Client: What is the target, and which part of it matters here?

Consultant: It is a bacterial GIY-YIG domain-containing protein, possibly just one domain of it. The site takes in beta strands, neighbouring helices and the end of the chain. Every structure and outcome here is a computational prediction, and none comes from an assay.

Client: These are the sequences.

Target: MSGEEGYYIYILSCSDGTLYTGSTNNLLARLEKHNQGEGARYTRGRRPVTLVYSEFAASKSDALKRERQIKKMTRAAKLALIK

Starting antibody Fv: VH: QVQLVQSGAEVKKPGSSVKVSCKASGGSIRKQFISWVRQAPGQGLEWMGWILALAGQTNYAQKFQGRVIITADESSNTAYMELNSLKSEDTAVYYCAKLRMILSSGPIRPVSLVMDIWGQGTMVTVSS VL: DIVLTQTPLSLPVSLGDQASISCRSSQSVDDVGSPNILHWYLQKPGQSPKLLIYKISNRFSGVPDRFSGSGSGTDFTLKISRVEAEDLGVYFCSQSYGYLSFTFGAGTKLELK

Co-folded model of the target and the binder:
């Protein structure tokens, strides 16, 4: 755990091979919630989920803008970020 | 603050397996990446793989894929590295290390992982 | 597969000398969107490795300012402005692929003449 304050933007790989994008101020706690079925409706039925990409932003507004940007990417573009 | 204490030295015969333990204190291993690195005598460092117990997720170096198994037991707060089909070339000190997500100022960038806390090392000798 | 080539493999010095250690990566690490980041570790005699420099030039907590890292693309350098006895040991460069994998250079042994 990094211990730094701020926001993480992340991509999860779901059990069906699809990708889920989100943001959070506590990355590992959020990952735990997803795998417990308390994270999001999309991931609840697609567990287990694994962390495959993350970014850090110092402000919530930057993180939300980036999350929205990544959500609009094609699968190929998201895979390019992951690599 | 997390601290990592490893099991003691082992002497093994070729073809056998070894399982090295890495017990954490000062924090739960569930939310930690625990990585394994080895160092043959007089040689450099070689990354073997890591585990994130929270997600049941492992990642193995290609060289060790199929021979290494990394696990975690949350009840004992201990990570394990098992290396199978041992050869004399596997003689080395084996380290566990906690990964830390490193954040930097400036433009938004992917989170980096570094090994910030290391166990004391476990000597494994493979001799015929 | 990323290969890190360190030079020199052995660097004999006198205390107070400036020291410079090079690390060359087989793949570039310096553009936007590249997850590959270069770090430096020090292993003092008889000890486990310790993180020294992360993300090319950032000193880890407790690392004296006589250590500096620089570089871009495929070429990276660790400098010690005035070598002290506690700096002796083997220096490893390391490259991470964000959160997936790691590789290490062969090491540079900093030792007294």
């Amino acid at each position: 755990m990094s211990g730094e304050e701020g926001y993480y933007i992340y991509i999860l790989s779901c059990s069906d091979g699809t990708l889920y994008t989100g943001s959070t101020n506590n990355l590992l706690a959020r990952l735990e919630k997803h795998n417990q079925g308390e994270g999001a409706r999309y991931t609840r039925g697609r567990r287990p989920v694994t962390l495959v990409y993350s970014e850090f932003a110092a402000s919530k507004s930057d993180a939300l803008k980036r999350e929205r940007q990544i959500k609009k990417m094609t699968r190929a573009a998201k895979l390019a970020l992951i690599k | 603050q997390v601290q990592l204490v490893q099991s003691g030295a082992e002497v093994k015969k070729p073809g056998s397996s070894v399982k090295v333990s890495c017990k954490a204190s000062g924090g739960s291993i569930r939310k930690q990446f625990i990585s394994w690195v080895r160092q043959a005598p007089g040689q450099g460092l070689e990354w073997m793989g890591w585990i994130l117990a929270l997600a049941g997720q492992t990642n193995y170096a290609q060289k060790f894929q199929g021979r290494v198994i990394i696990t975690a037991d949350e009840s004992s707060n201990t990570a394990y590295m098992e290396l199978n089909s041992l050869k004399s070339e596997d003689t080395a000190v084996y380290y566990c290390a906690k990964l830390r997500m490193i954040l930097s100022s400036g433009p938004i960038r992917p989170v980096s992982l570094v090994m910030d806390i290391w166990g004391q090392g476990t000597m494994v000798t493979v001799s015929s | 597969d990323i290969v890190l080539t360190q030079t020199p493999l052995s660097l004999p010095v006198s205390l107070g000398d400036q020291a410079s250690i090079s690390c060359r990566s087989s793949q570039s690490v310096d553009d936007v969107g590249s997850p590959n980041i270069l770090h430096w570790y020090l292993q003092k005699p008889g000890q486990s490795p310790k993180l020294l420099i992360y993300k090319i030039s950032n000193r880890f907590s407790g690392v004296p300012d006589r250590f500096s890292g620089s570089g871009s693309g495929t070429d990276f350098t660790l400098k010690i402005s005035r070598v002290e006895a506690e700096d002796l040991g083997v220096y490893f460069c390391s490259q991470s692929y964000g959160y997936l994998s790691f590789t290490f250079g062969a090491g540079t042994k900093l030792e007294l003449k």

Consultant: H: and L: mark the antibody's heavy and light chains, each numbered sequentially, and residues without a prefix belong to the target. The starting design has no reliable pose. Each mutant is made from the running best and compared with it.

Client: What does L:p.Ile37Phe/L:p.Tyr99Phe do?

Consultant: The modelled interface improves greatly, making this the running best. In CDR-L3, L:Phe99 lies against Leu51, Tyr53 and Ser54, a largely nonpolar strand surface that plausibly suits a ring without a hydroxyl. L:Phe37 in CDR-L1 makes no consistent target contact, though an indirect contribution remains possible.

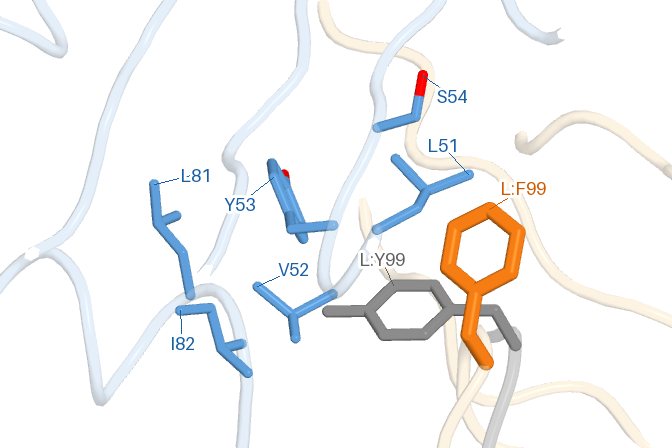
L:p.Tyr99Phe beside Leu51, Tyr53 and Ser54, with the old side chain gray, the new one orange and target residues blue. The close-ups each come from a single predicted structure, whose polar contacts are dashed; the text goes by what most predictions agree on, which may be fewer bonds.

Client: And H:p.Val111Leu/L:p.Tyr97Asp?

Consultant: The modelled interface deteriorates. In CDR-H3, H:Leu111 keeps valine's packing against Tyr8, Ser54 and Glu55 and its main-chain hydrogen bond with Ser54. L:Tyr97 in CDR-L3 rests on Lys83, whereas aspartate only grazes Ile82 and Lys83. Losing the ring may be the cost, and no salt bridge replaces it.

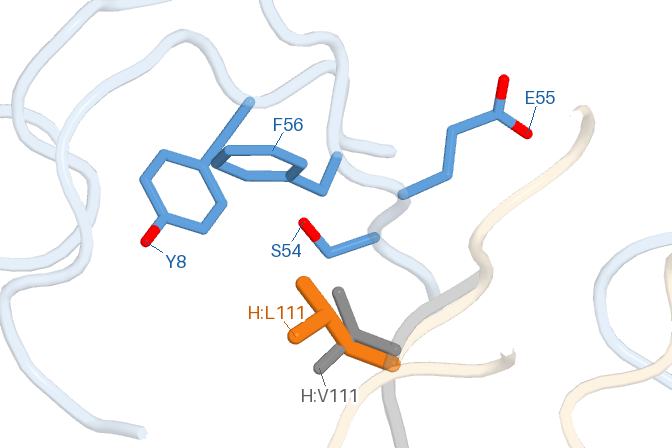
H:p.Val111Leu with Tyr8, Ser54 and Glu55.

Client: How about L:p.Tyr97Phe/L:p.Phe99Tyr?

Consultant: It deteriorates sharply in the model. L:Phe97 nearly loses touch with Lys83. L:Tyr99 keeps phenylalanine's contacts, adds Val52 and hydrogen-bonds to Ser54. A new hydrogen bond need not be a net gain, since a polar group must shed water to form it.

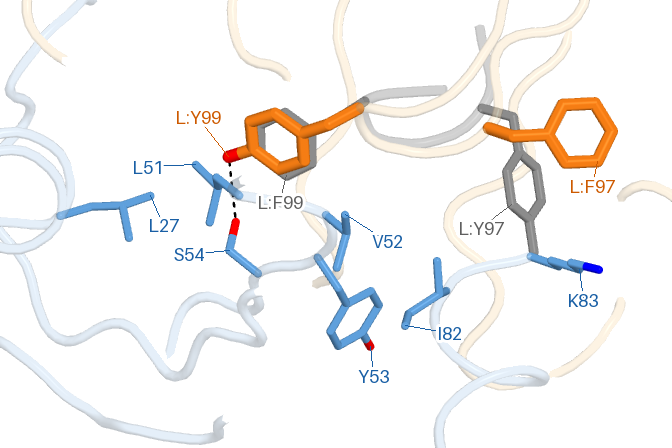
L:p.Phe99Tyr/L:p.Tyr97Phe with Leu51, Tyr53, Ser54 and Lys83.

Client: What follows from H:p.Arg109Tyr/L:p.Tyr97Met?

Consultant: A large deterioration of the modelled interface. H:Arg109 in CDR-H3 both pairs with the backbone of Phe56 and packs against that residue, while tyrosine keeps only the backbone bond. L:Met97 still touches Lys83. Arginine's long, flexible chain may fit Phe56 better, but either change could be responsible.

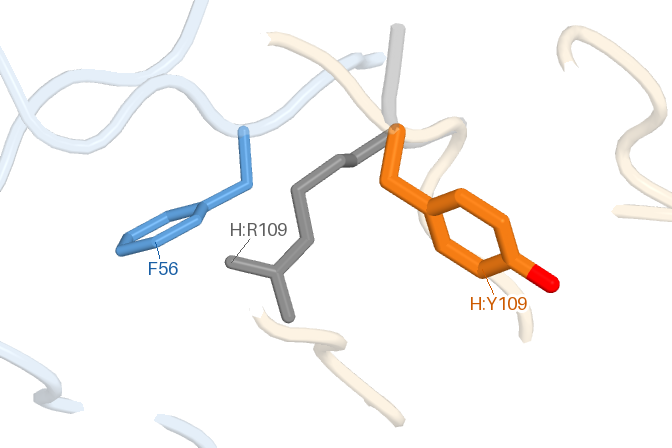
H:p.Arg109Tyr next to Phe56.

Client: Where does L:p.Tyr54Phe/L:p.Phe99Ile land?

Consultant: The modelled interface is essentially unchanged, so the running best stays. Framework position L:54 has no lasting target contact with either ring. L:Ile99 keeps Leu51 and trades Tyr53 and Ser54 for Val52, suggesting that this patch accepts more than one hydrophobic shape.

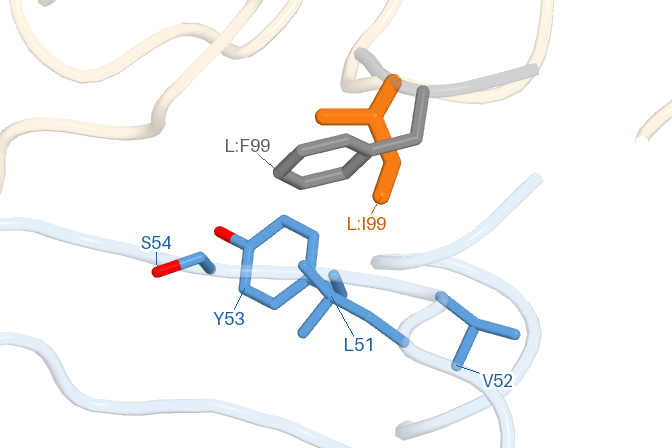
L:p.Phe99Ile with Leu51, Val52, Tyr53 and Ser54.

Client: And H:p.Phe33Tyr/L:p.Tyr97Trp?

Consultant: The modelled interface deteriorates badly, leaving no reliable pose. Beforehand, H:Phe33 in CDR-H1 has no consistent target contact and L:Tyr97 rests on Lys83. Both changes add bulk, so crowding is conceivable, but there are no new contacts to test that idea.

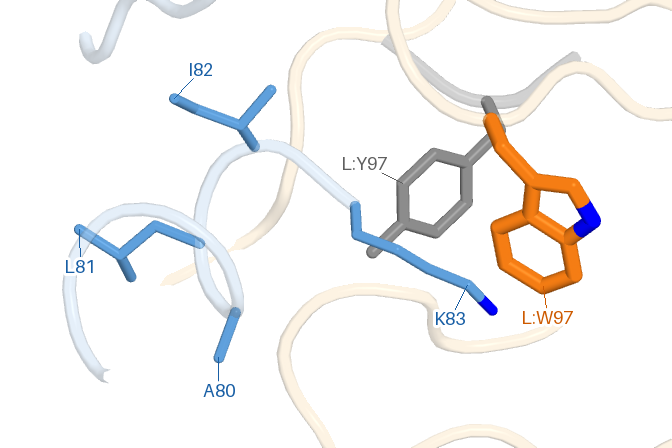
L:p.Tyr97Trp overlaid on the earlier pose, near Leu81, Ile82 and Lys83.

Client: What about H:p.Leu54Tyr/H:p.Arg109Thr?

Consultant: Here the modelled interface deteriorates. H:Leu54 in CDR-H2 packs against helix residues Leu28 and Glu32. Tyrosine hydrogen-bonds to both backbones but packs only against Glu32. H:Thr109 keeps the main-chain bond to Phe56 without the packing, and H:Ala55 leaves Leu31. The lost nonpolar contacts seem to outweigh the gains, which include a salt bridge from H:Lys31 to Glu32.

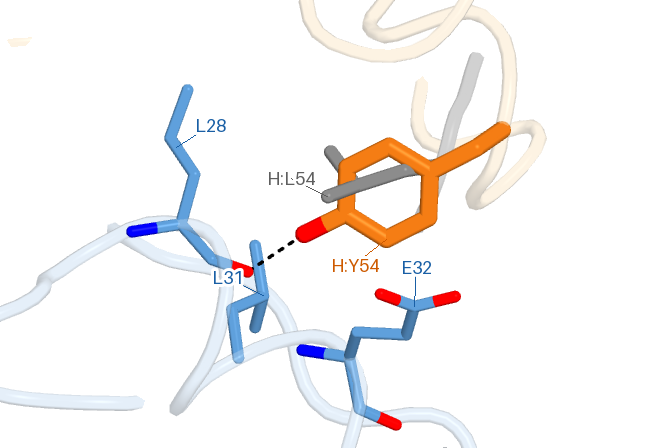
H:p.Leu54Tyr with Leu28, Leu31 and Glu32.

Client: How does H:p.Ala55Arg/H:p.Val111Leu fare?

Consultant: The modelled interface deteriorates steeply, and no dependable pose remains. H:Ala55 in CDR-H2 normally sits against Leu31, a hydrophobic neighbour ill suited to a long, charged side chain. Since H:Leu111 keeps its strand contacts in an earlier mutant, arginine is the likelier cause.

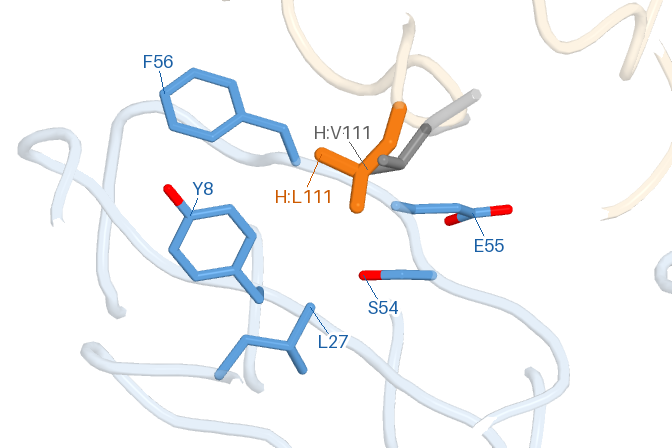
H:p.Val111Leu with Tyr8, Ser54, Glu55 and Phe56.

Client: And H:p.Ile108Glu/H:p.Val111Thr?

Consultant: A severe deterioration in the model, with the pose again uncertain. In the running best, these CDR-H3 residues pack against the target, H:Ile108 on Arg66 and H:Val111 on Tyr8, Ser54 and Glu55. Making both polar probably weakens that packing, even though glutamate could in principle pair with Arg66.

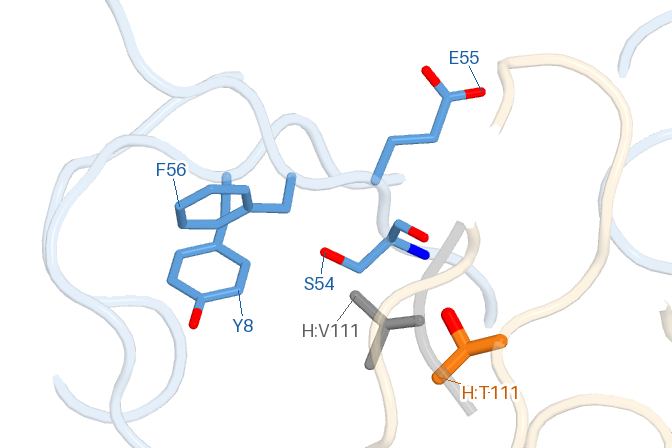
H:p.Val111Thr overlaid on the earlier pose, beside Tyr8, Ser54 and Glu55.

Client: What happens with H:p.Leu54Val/H:p.Gln57Arg?

Consultant: The modelled interface deteriorates so much that the antibody has no clear placement. Valine may be too short to reach Leu28 and Glu32 as H:Leu54 does. H:Gln57, also in CDR-H2, lies against Thr50 and hydrogen-bonds to the Leu51 backbone, a fit that the longer arginine may not reproduce.

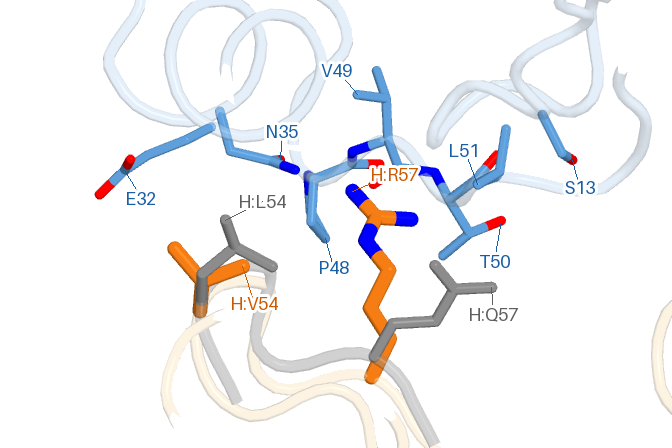
H:p.Gln57Arg/H:p.Leu54Val overlaid on the earlier pose, with Glu32, Thr50 and Leu51.

Client: How about H:p.Leu103Pro/L:p.Pro35Lys?

Consultant: The modelled interface improves, and this becomes the running best. In CDR-L1, L:Pro35 has no stable target contact, whereas lysine hydrogen-bonds to the backbone of Leu81, Ile82 and Lys83. A positive amine suits the exposed carbonyls where a helix and the chain end. H:Pro103 in CDR-H3 keeps leucine's contact with Phe56 but drops Glu4. Elsewhere, H:Gln57 gains packing on Leu51 and L:Leu100 leaves Ile82. Lysine is the more visible explanation, though proline might help by stiffening its loop.

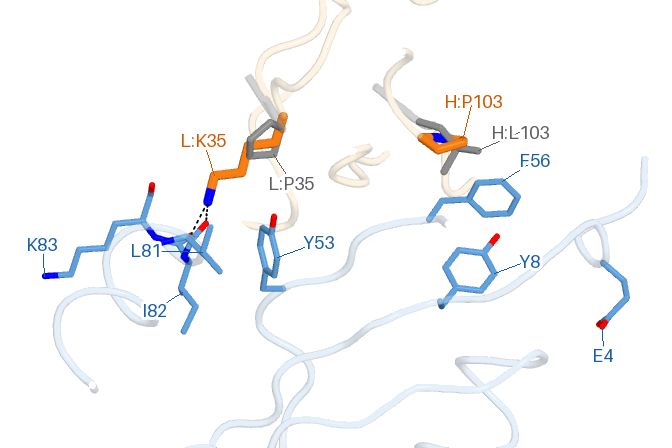
L:p.Pro35Lys/H:p.Leu103Pro with Phe56, Leu81, Ile82 and Lys83.

Client: And H:p.Phe33Ile/L:p.Phe99Thr?

Consultant: The modelled interface deteriorates markedly, and the pose shifts. H:Phe33 now rests on Leu28, a contact that isoleucine loses. L:Thr99 leaves the strand patch for Lys83, perhaps being too small and polar to hold it. L:Lys35 loses its bonds to Leu81 and Ile82, and H:Pro110 comes off Tyr53.

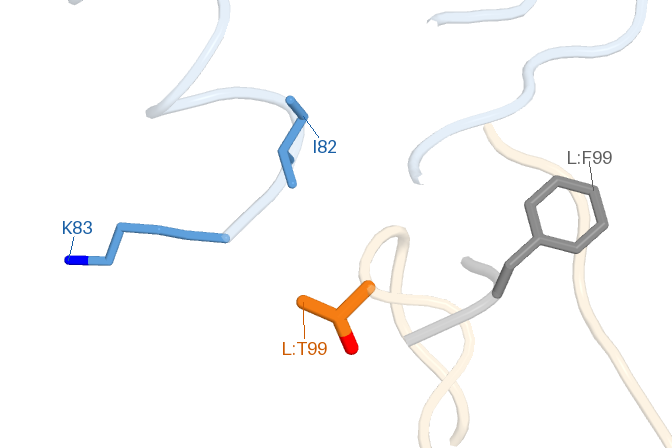
L:p.Phe99Thr near Ile82 and Lys83, with the earlier binder overlaid on the new pose.

Client: What does H:p.Phe33Tyr/L:p.Tyr97Pro give?

Consultant: A large deterioration of the modelled interface. H:Tyr33 only brushes Leu28 and Leu51. In the running best, L:Tyr97 both packs against Lys83 and hydrogen-bonds to its backbone, while proline does neither and just grazes Ile82. H:Gln57 also swaps its Leu51 bond for one to Val49. Contact thus thins at both the helix and the chain end.

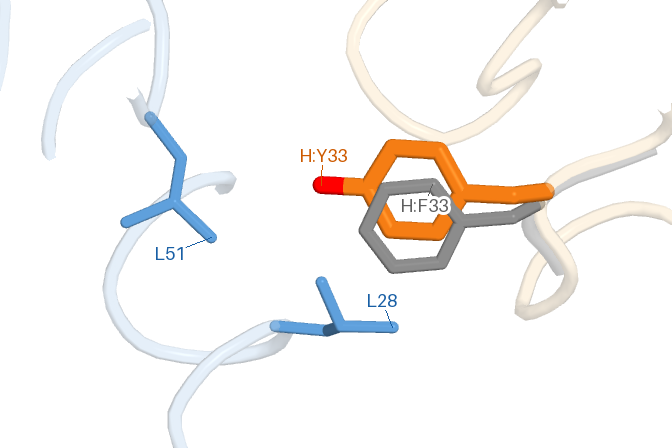
H:p.Phe33Tyr with Leu28 and Leu51.

Client: And H:p.Leu54Met/H:p.Ile108Leu?

Consultant: Although both changes are conservative, the modelled interface deteriorates heavily. H:Met54 adds Leu31 to leucine's contacts, but H:Ala55 loses that same residue. H:Leu108 scarcely reaches Glu55 and Arg66, whereas isoleucine packs against Arg66. Packing by H:Gln57 on Leu51 and H:Pro110 on Tyr53 also goes, so shape appears to matter alongside hydrophobicity.

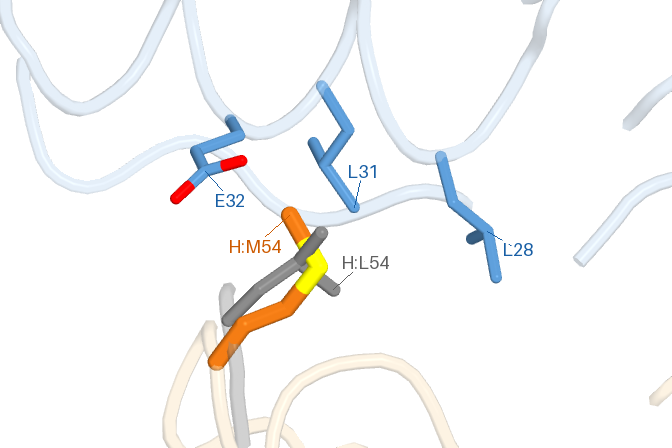
H:p.Leu54Met with Leu28, Leu31 and Glu32.

Client: What about H:p.Ile108Asp/L:p.Tyr97Phe?

Consultant: Again the modelled interface deteriorates sharply. H:Asp108 replaces packing on Arg66 with a salt bridge, but it also sits near the like-charged Glu55, which may cancel the benefit. L:Phe97 still lies against Lys83 but, lacking the hydroxyl, loses the hydrogen bond to its backbone.

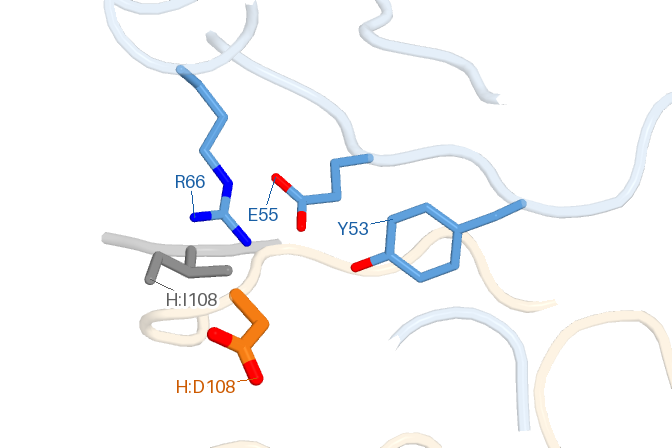
H:p.Ile108Asp with Tyr53, Glu55 and Arg66.

Client: And H:p.Leu52Ile/H:p.Arg109Tyr?

Consultant: The modelled interface deteriorates greatly. H:Ile52 in CDR-H2 keeps Leu28 and adds Leu31. H:Tyr109 retains the backbone bond to Phe56 without arginine's packing, and H:Pro110 leaves Tyr53. Every replacement of H:Arg109 loses that packing, which points to its importance, although none is tested alone.

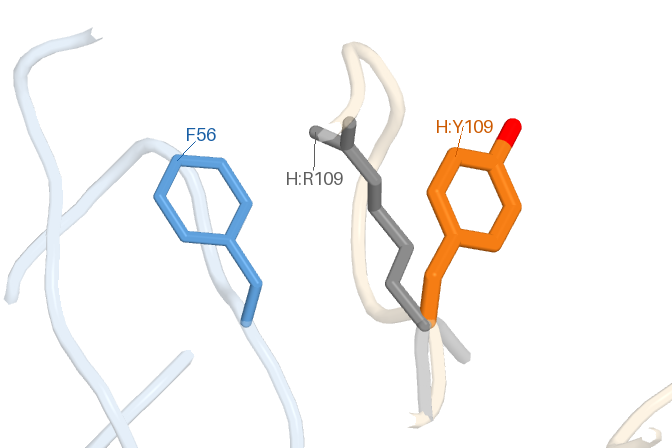
H:p.Arg109Tyr beside Phe56.

Client: Which design comes out best overall?

Consultant: The one carrying L:p.Ile37Phe/L:p.Tyr99Phe and H:p.Leu103Pro/L:p.Pro35Lys. Its modelled interface improves greatly on the start and is confidently predicted.

Final design: VH: QVQLVQSGAEVKKPGSSVKVSCKASGGSIRKQFISWVRQAPGQGLEWMGWILALAGQTNYAQKFQGRVIITADESSNTAYMELNSLKSEDTAVYYCAKLRMIPSSGPIRPVSLVMDIWGQGTMVTVSS VL: DIVLTQTPLSLPVSLGDQASISCRSSQSVDDVGSKNFLHWYLQKPGQSPKLLIYKISNRFSGVPDRFSGSGSGTDFTLKISRVEAEDLGVYFCSQSYGFLSFTFGAGTKLELK

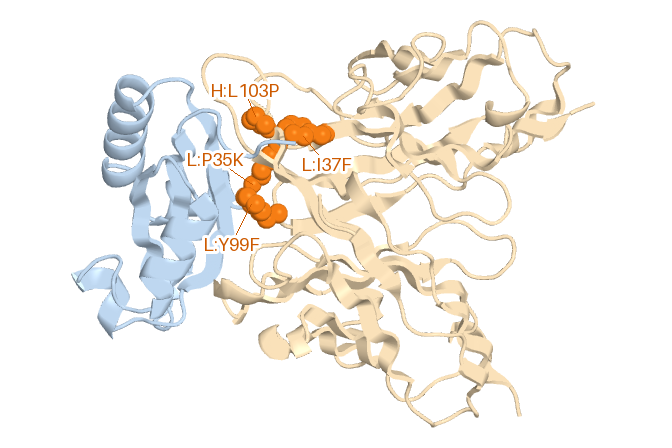
The whole final complex, with the target pale blue, the binder pale orange and side chains that differ from the start as orange spheres.

Client: What does this target want from a binder?

Consultant: The changes all come in pairs, so preferences at single positions are inferences. Along the strand, the predictions favor CDR-H3 backbone pairing with Ser54 and Phe56 through H:Val111 and H:Arg109, with H:Pro103 on Phe56, H:Pro110 on Tyr53 and H:Ile108 on Arg66. They also favor a sizeable hydrophobe at L:99, phenylalanine or perhaps isoleucine, and H:Gln57 bonding to the Leu51 backbone.

At the helix, they favor nonpolar cover for Leu27, Leu28 and Leu31 from H:Met101, H:Phe33, H:Leu52, H:Leu54 and the small H:Ala55, with H:Arg30 pairing with Glu32. At the chain end, they favor hydrogen-bond donors, L:Lys35 and L:Tyr97, with L:Leu100 packing against Lys83.

They disfavor acids at H:108, arginine at H:55 or H:57, polar groups at L:99, and replacing H:Phe33, H:Leu54, H:Arg109 or L:Tyr97. An extra hydrogen bond or salt bridge is not predicted to pay when packing is lost along with it.